A binder for this ArsR family transcriptional regulator from Micrococcales faced a chemically mixed surface: nonpolar helical side chains, an exposed strand edge and scattered charges. Covering such a site means burying hydrocarbon while finding partners for the polar groups that lose their water. All structures and outcomes here were computed, so they are plausible guesses rather than measurements.

Target sequence: MHREIGRLVESDVVVDRIEGRNRLVRANKSHPLYSLMSQLVLATYGPVPVVRELFGGIDSISELLIFGSWAARRAGIAGPYPNDLDVLVVGDIPRRTLSEQAAVASERLNLAVNITRLAEDEWHAQSPAPFVATVRSRPMLDVLTGELRE

Starting binder sequence: MSRERREELLRRFQEAVAEGRPVELSAEEAREAFDFDPERFLENVEVEAEALLFFLRALYSRSIERFPELRDLRNARSGVDFLLELSEILRRQ

In silico complex, binder last:
Amino acid sequence: MHREIGRLVESDVVVDRIEGRNRLVRANKSHPLYSLMSQLVLATYGPVPVVRELFGGIDSISELLIFGSWAARRAGIAGPYPNDLDVLVVGDIPRRTLSEQAAVASERLNLAVNITRLAEDEWHAQSPAPFVATVRSRPMLDVLTGELRE
Amino acid sequence: MSRERREELLRRFQEAVAEGRPVELSAEEAREAFDFDPERFLENVEVEAEALLFFLRALYSRSIERFPELRDLRNARSGVDFLLELSEILRRQ
């Protein structure tokens, strides 16, 4: 039916099948274009742009980080596709504001969004709590700069 | 998803393209209109062919806005042409 989809199938960019009257398609992960498409999708629709939009304009936030399995996948550490998004917010932000924005982010991303709020002195403590030490020892994605911290 | 909501989103996308405005599609809007999640599509999840075509048009528009150096591909008439032209460039390197 769709001439354009036929071209993608002929080029092996997607694989199709017919189910009733519907033409269903899926990505061909072996195609060289797959990596480029993945990078474009992540740069335009991924969790970083969404979290930056919803939290990045809040002046009291000094650190806005994605951590946990999502950051690990971005750093190239293998594992299952994440079921949730772990976000660390450093600053004096009302919990209601964080909960409201987390709900919006969860709707946009179709992922559970877990917000952890820390005060500046908790995050910068000389003797950090075990949670802080663990997060700092693993990949983090800095939402404000776009930088991956390994 | 109601047919009316899908038709509204399609009109909005078509208007943006006709006016030369960026075409935006949130994950929520993709789910509502097309039962489509752009991030999960790359995880080999099947989607309707028409939903992919609309996503590729949105991806093309946002890619040019985000990465202006890709404007050299402006002769592409669709999101499909955009991807195939990129594929040819990569193959020739």
């Amino acid at each position: 039916m769709h001439r354009e989809i036929g071209r993608l199938v002929e080029s092996d960019v997607v694989v199709d099948r017919i189910e009733g009257r519907n033409r269903l398609v899926r990505a061909n992960k072996s195609h060289p274009l797959y990596s480029l498409m993945s990078q474009l999708v992540l740069a335009t629709y991924g969790p970083v742009p969404v979290v930056r939009e919803l939290f990045g304009g809040i002046d009291s936030i000094s650190e806005l980080l994605i951590f946990g399995s999502w950051a690990a996948r971005r750093a190239g550490i293998a594992g299952p596709y994440p079921n949730d998004l772990d976000v660390l917010v450093v600053g004096d932000i009302p919990r209601r504001t964080l909960s409201e924005q987390a709900a919006v982010a969860s709707e946009r991303l179709n992922l559970a969004v877990n917000i952890t709020r820390l005060a500046e002195d908790e995050w910068h403590a000389q003797s950090p709590a075990p949670f802080v030490a663990t997060v700092r020892s693993r990949p983090m994605l800095d939402v404000l700069t776009g930088e991956l911290r390994e | 998803m109601s047919r009316e909501r899908r038709e509204e989103l399609l009109r909005r996308f078509q208007e943006a393209v006709a006016e030369g405005r960026p075409v935006e599609l949130s994950a929520e809007e993709a789910r509502e209109a097309f039962d489509f999640d752009p991030e999960r599509f790359l995880e080999n999840v099947e989607v309707e062919a028409e939903a992919l075509l609309f996503f590729l048009r949105a991806l093309y528009s946002r890619s040019i806005e985000r990465f202006p150096e890709l404007r050299d591909l402006r002769n592409a008439r669709s999101g499909v042409d955009f991807l195939l032209e990129l594929s040819e460039i990569l193959r020739r390197q």

Each variant was made from, and compared with, the template, meaning the best design so far.

## Variant 1: E28D, L42Q, L59K

Combining E28D, L42Q and L59K was computed to be unfavorable, and the starting design remained the template. Binder L42 in helix 3 had rested against target Y34, M37, S38 and V41, and L59 in helix 4 against target L40 and V41. E28 in helix 2 had only grazed the target. The variant could not be placed reliably, plausibly because polar side chains now faced a nonpolar patch.

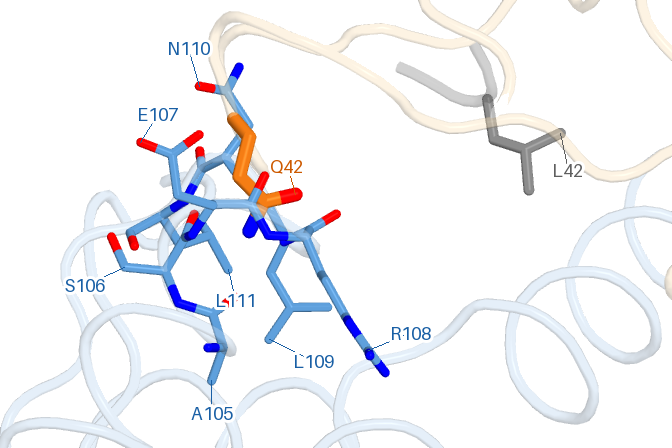
L42Q, with the old side chain gray, the new one orange and target residues A105 to L111 blue. Dashes in these pictures mark polar contacts in a single prediction; the text counts only contacts that most of the models share.

## Variant 2: F36Y, A58E

With F36Y and A58E, predicted affinity increased, and both edits were carried forward. In binder helix 2, F36 had lacked a steady partner, whereas Y36 lay against target R52 and T145 and hydrogen-bonded to R52 through its backbone. In helix 4, A58 had brushed target Y45, and the backbone of E58 now bonded to it. Either edit could have been responsible.

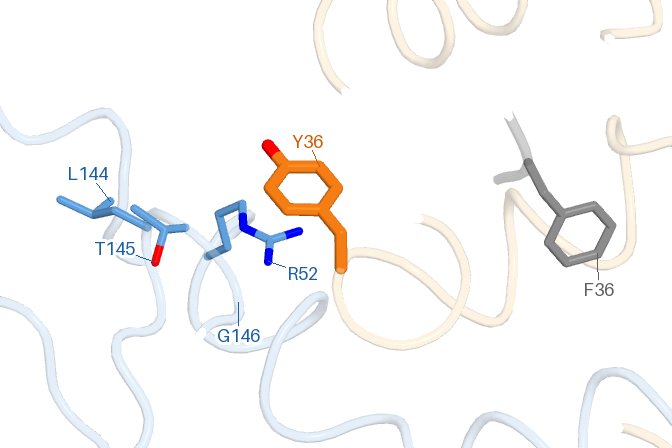
F36Y beside target R52 and T145.

## Variant 3: R6S, L59E

R6S with L59E was expected to reduce affinity greatly, and neither was kept. R6 in binder helix 1 had formed a salt bridge with target E147 and a hydrogen bond to the T145 backbone. No dependable complex emerged. Serine could not supply that bridge, and a carboxylate at position 59 probably suited target L40 and V41 poorly.

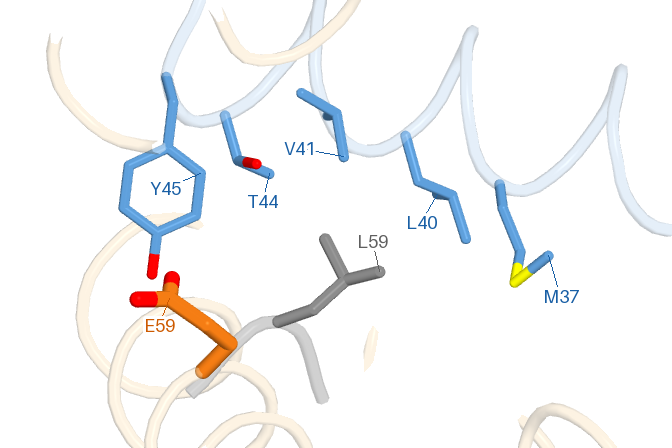
L59E near target L40, V41 and Y45.

## Variant 4: P38D

On its own, P38D was predicted to be very harmful and was discarded. This proline in binder helix 3 had nestled against target V41, Y45 and P49. Although the variant's position was uncertain, the likely cost was stripping water from a charge that these neighbors could not balance.

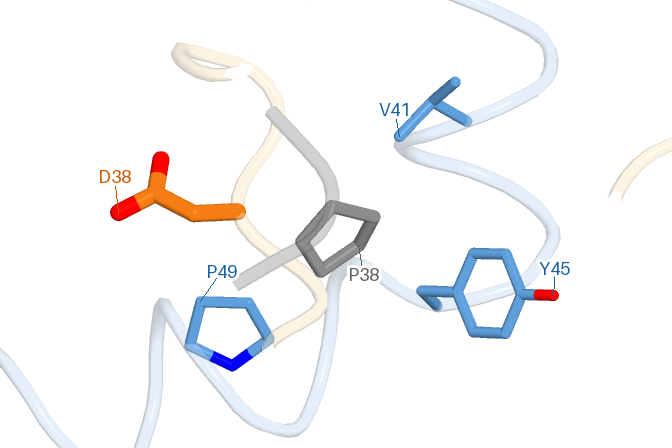
P38D with target V41, Y45 and P49.

## Variant 5: R6L, E46P

After R6L and E46P, predicted affinity decreased sharply, so the template stood. The binder lost side chains that had made salt bridges, R6 with target E147 and loop residue E46 with target R17, and it had no trustworthy placement. Proline may also have distorted the loop where binder V47 paired with the backbone of target V25.

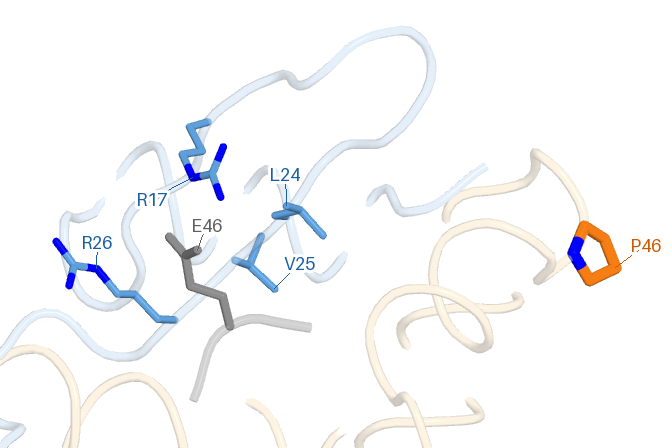
E46P alongside target R17, L24, V25 and R26.

## Variant 6: F34D, V45P

The pair F34D and V45P was computed to be strongly unfavorable and was dropped. F34 in binder helix 2 had leaned on target Y45, while loop residue V45 had skimmed target V25 and R26. With the new contacts unresolved, lost nonpolar packing and a constrained loop were both possible causes.

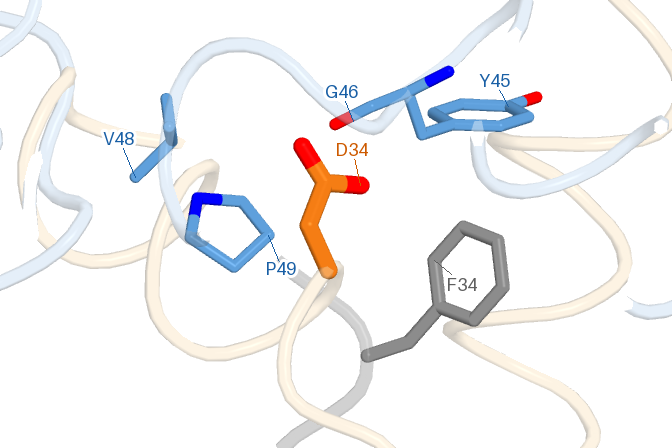
F34D near target Y45, G46, V48 and P49.

## Variant 7: E39K

E39K was expected to hurt badly and was not retained. E39 in binder helix 3 had hydrogen-bonded to target S38, and the lysine variant found no convincing position. Charge reversal may have mattered, but that contact alone did not explain so large an effect.

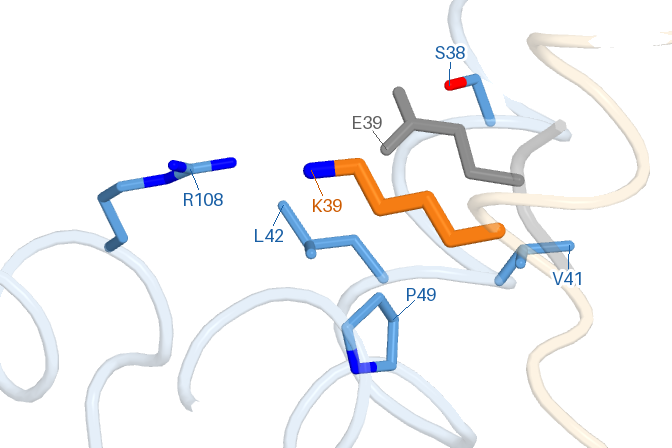
E39K with target S38, V41, L42 and R108.

## Variant 8: L52F

L52F was expected to enhance affinity and entered the template. In binder helix 4, leucine had touched target I5, V14 and V25, whereas phenylalanine met V14, V25 and A27. The larger ring probably filled this nonpolar space more fully. Elsewhere, binder F55 gained contact with target V41, and binder R62 bonded to the backbone of target R74.

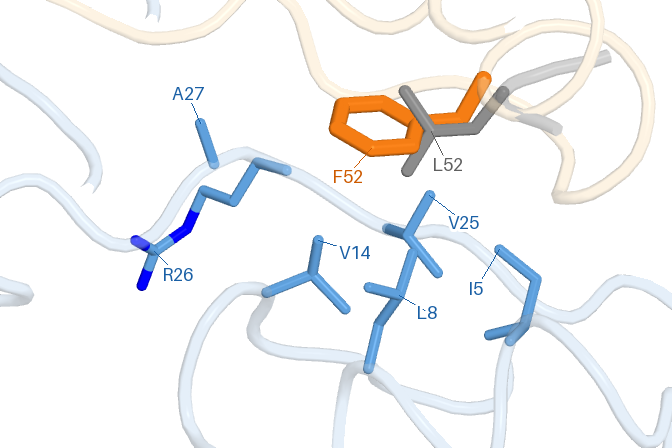
L52F among target I5, V14, V25 and A27.

## Variant 9: E43L

E43L was predicted to be harmful and was set aside. In binder helix 3, this position traded a backbone hydrogen bond with target K29 for one with Y34, and the leucine settled on target Y34, M37 and S38. However, binder L42 lost contact with Y34 and S38, and binder D35 lost its salt bridge to target R74. The adjacent leucines may have competed for the same surface.

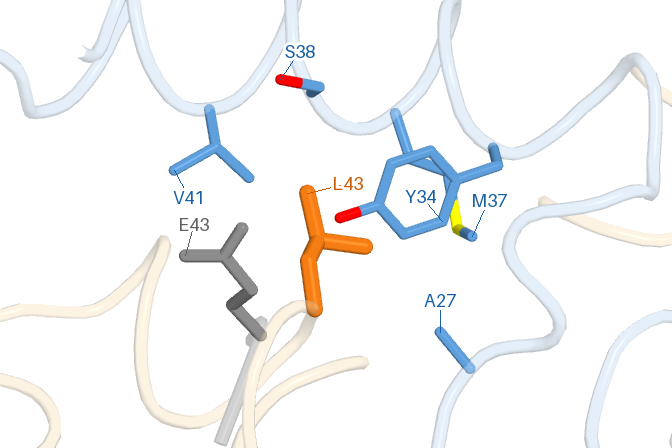
E43L beside target Y34, M37 and S38.

## Variant 10: F82L

F82L left predicted affinity essentially unchanged, and the template kept phenylalanine. In binder helix 5, F82 had touched target L40, but leucine made no lasting contact, and binder L90 parted from target L36. These contacts apparently contributed little.

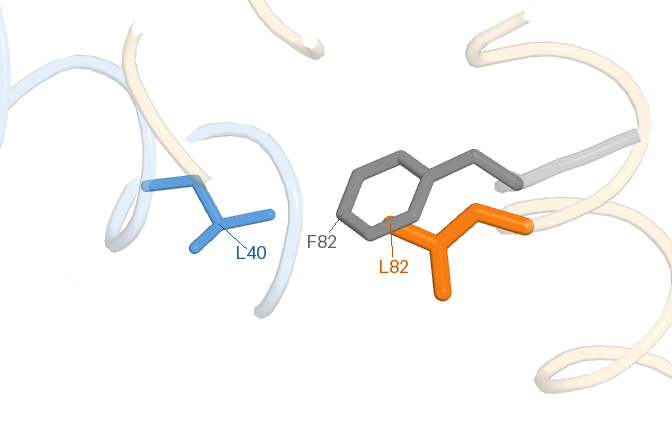
F82L next to target L40.

## Variant 11: Y36A, E46M

Together, Y36A and E46M were expected to reduce affinity, leaving the template as it was. Binder A36 lost the tyrosine's contacts with target R52 and T145. M46 still lay along target R17, L24 and R26, and added V25, but could not form the salt bridge with R17. Either loss may have outweighed the added packing.

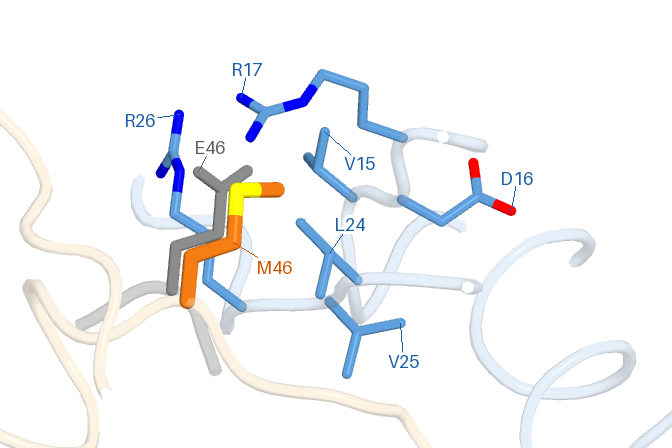
E46M with target R17, L24, V25 and R26.

## Variant 12: F34I

F34I was computed to be favorable and was adopted. Binder I34 kept the contact with target Y45 and also reached V41, suggesting that this spot suited a branched hydrocarbon and did not require a ring. Helix 1 changed partners too: binder R6 left target T145 and E147 to join binder L10 on target Y81, while binder R3 hydrogen-bonded to target N83. The gain may therefore have been partly indirect.

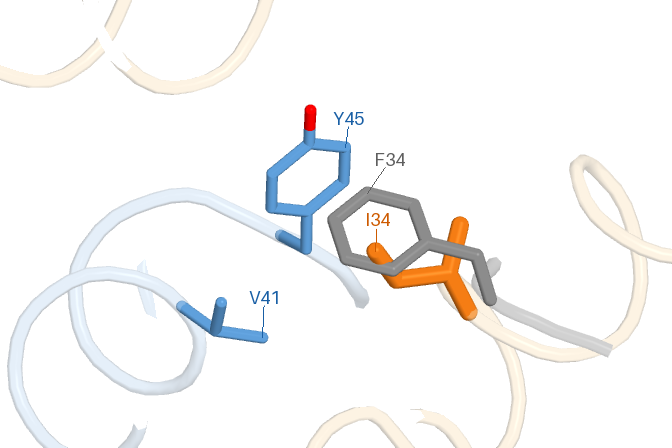
F34I beside target V41 and Y45.

## Variant 13: R3K, R6D, P38A

With R3K, R6D and P38A, predicted affinity decreased steeply, and none was kept. Binder R3 had bonded to target N83 and the Y81 backbone, binder R6 had rested on target Y81, and binder P38 had fitted against target V41, L42 and Y45. The variant's arrangement was too uncertain to show which disruption mattered most.

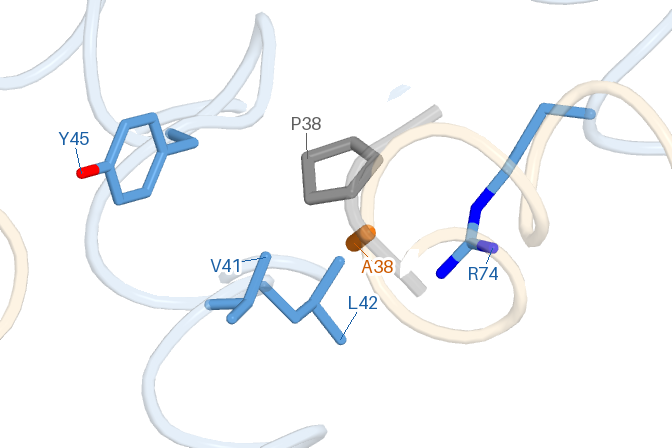
P38A near target V41, L42, Y45 and R74.

## Variant 14: D35L, V80Y

D35L plus V80Y was expected to hurt and went no further. In binder helix 2, L35 touched target Y45 and R74 but gave up the aspartate's hydrogen bond to the target G46 backbone. In helix 5, V80 had sat against target E4 and L8, whereas tyrosine found no stable contact, perhaps because it was too bulky.

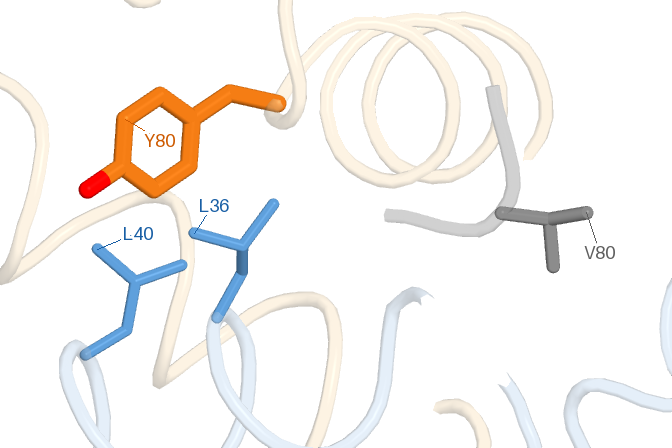
V80Y shown with target L36 and L40.

## Variant 15: D37N, L59F, S87D

D37N, L59F and S87D were jointly predicted to be helpful and gave the new template. Binder loop residue N37 replaced a salt bridge to target R74 with a hydrogen bond, while binder E39 gained a bridge to that arginine. F59 stayed on target L40 and V41 and added a backbone hydrogen bond to Y45. In helix 5, D87 met target H31, which serine had scarcely reached. Unlike lysine and glutamate, phenylalanine kept position 59 nonpolar, though its own contribution was not isolated.

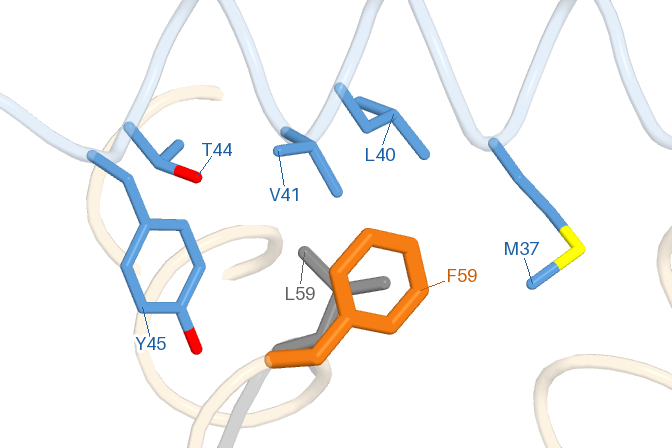
L59F among target M37, L40, V41 and Y45.

## Variant 16: Y36L, E58P

Y36L with E58P was expected to enhance affinity, and both were retained. By this stage, binder Y36 lay against target W70 and R73 and bonded to the R73 backbone. Leucine instead contacted target W70 and Y81, perhaps fitting those aromatic rings better. Binder position 58 only grazed target Y45 before and after, so its contacts offered no explanation.

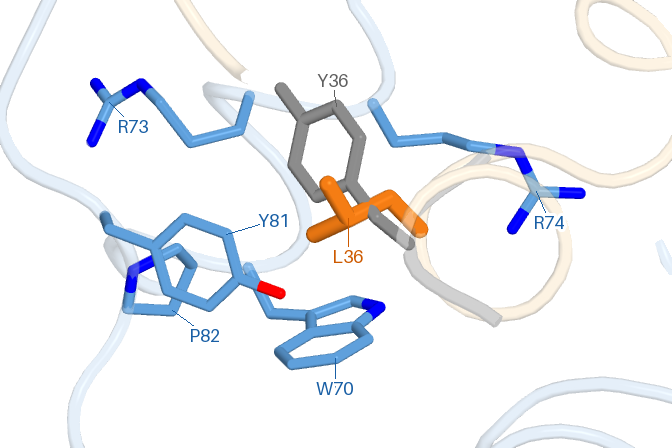
Y36L with target W70, R73 and Y81.

## What the target wants

Variant 16 was the best design overall, with a confidently modelled interface and a large predicted improvement over the start. Its net edits were F34I, F36L, D37N, L52F, A58P, L59F and S87D.

Final binder sequence: MSRERREELLRRFQEAVAEGRPVELSAEEAREAIDLNPERFLENVEVEAEAFLFFLRPFYSRSIERFPELRDLRNARSGVDFLLELDEILRRQ

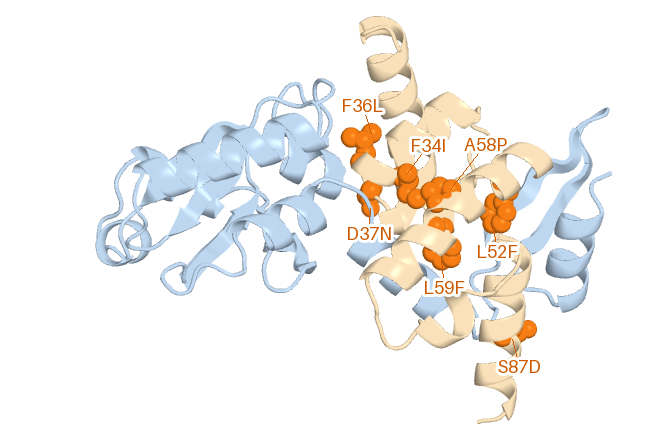
The final complex, with the target pale blue, the binder pale orange and side chains that differ from the start as orange spheres.

The predictions favored a nonpolar center, with binder I34, P38, L42, F55 and F59 covering the target surface around L40, V41 and Y45. They also favored an aromatic ring at binder position 52, against target V14 and V25. The best design placed leucine at 36 against target W70 and Y81, and kept a compact valine at 80.

Around that center, the favored designs kept polar partnerships: binder R3 with target N83, binder D35 with the target G46 backbone, binder N37 with target R74, and binder E46 with target R17. The backbones of binder V47 and A49 paired with the target's strand.

The clearest things to avoid, each tested alone, were aspartate at binder position 38, lysine at 39 and leucine at 43. With less certainty, because the edits came in groups, the predictions also disfavored charged or polar side chains at 34, 42 and 59, proline at 45 or 46, alanine at 36, tyrosine at 80 and the loss of arginine at 6.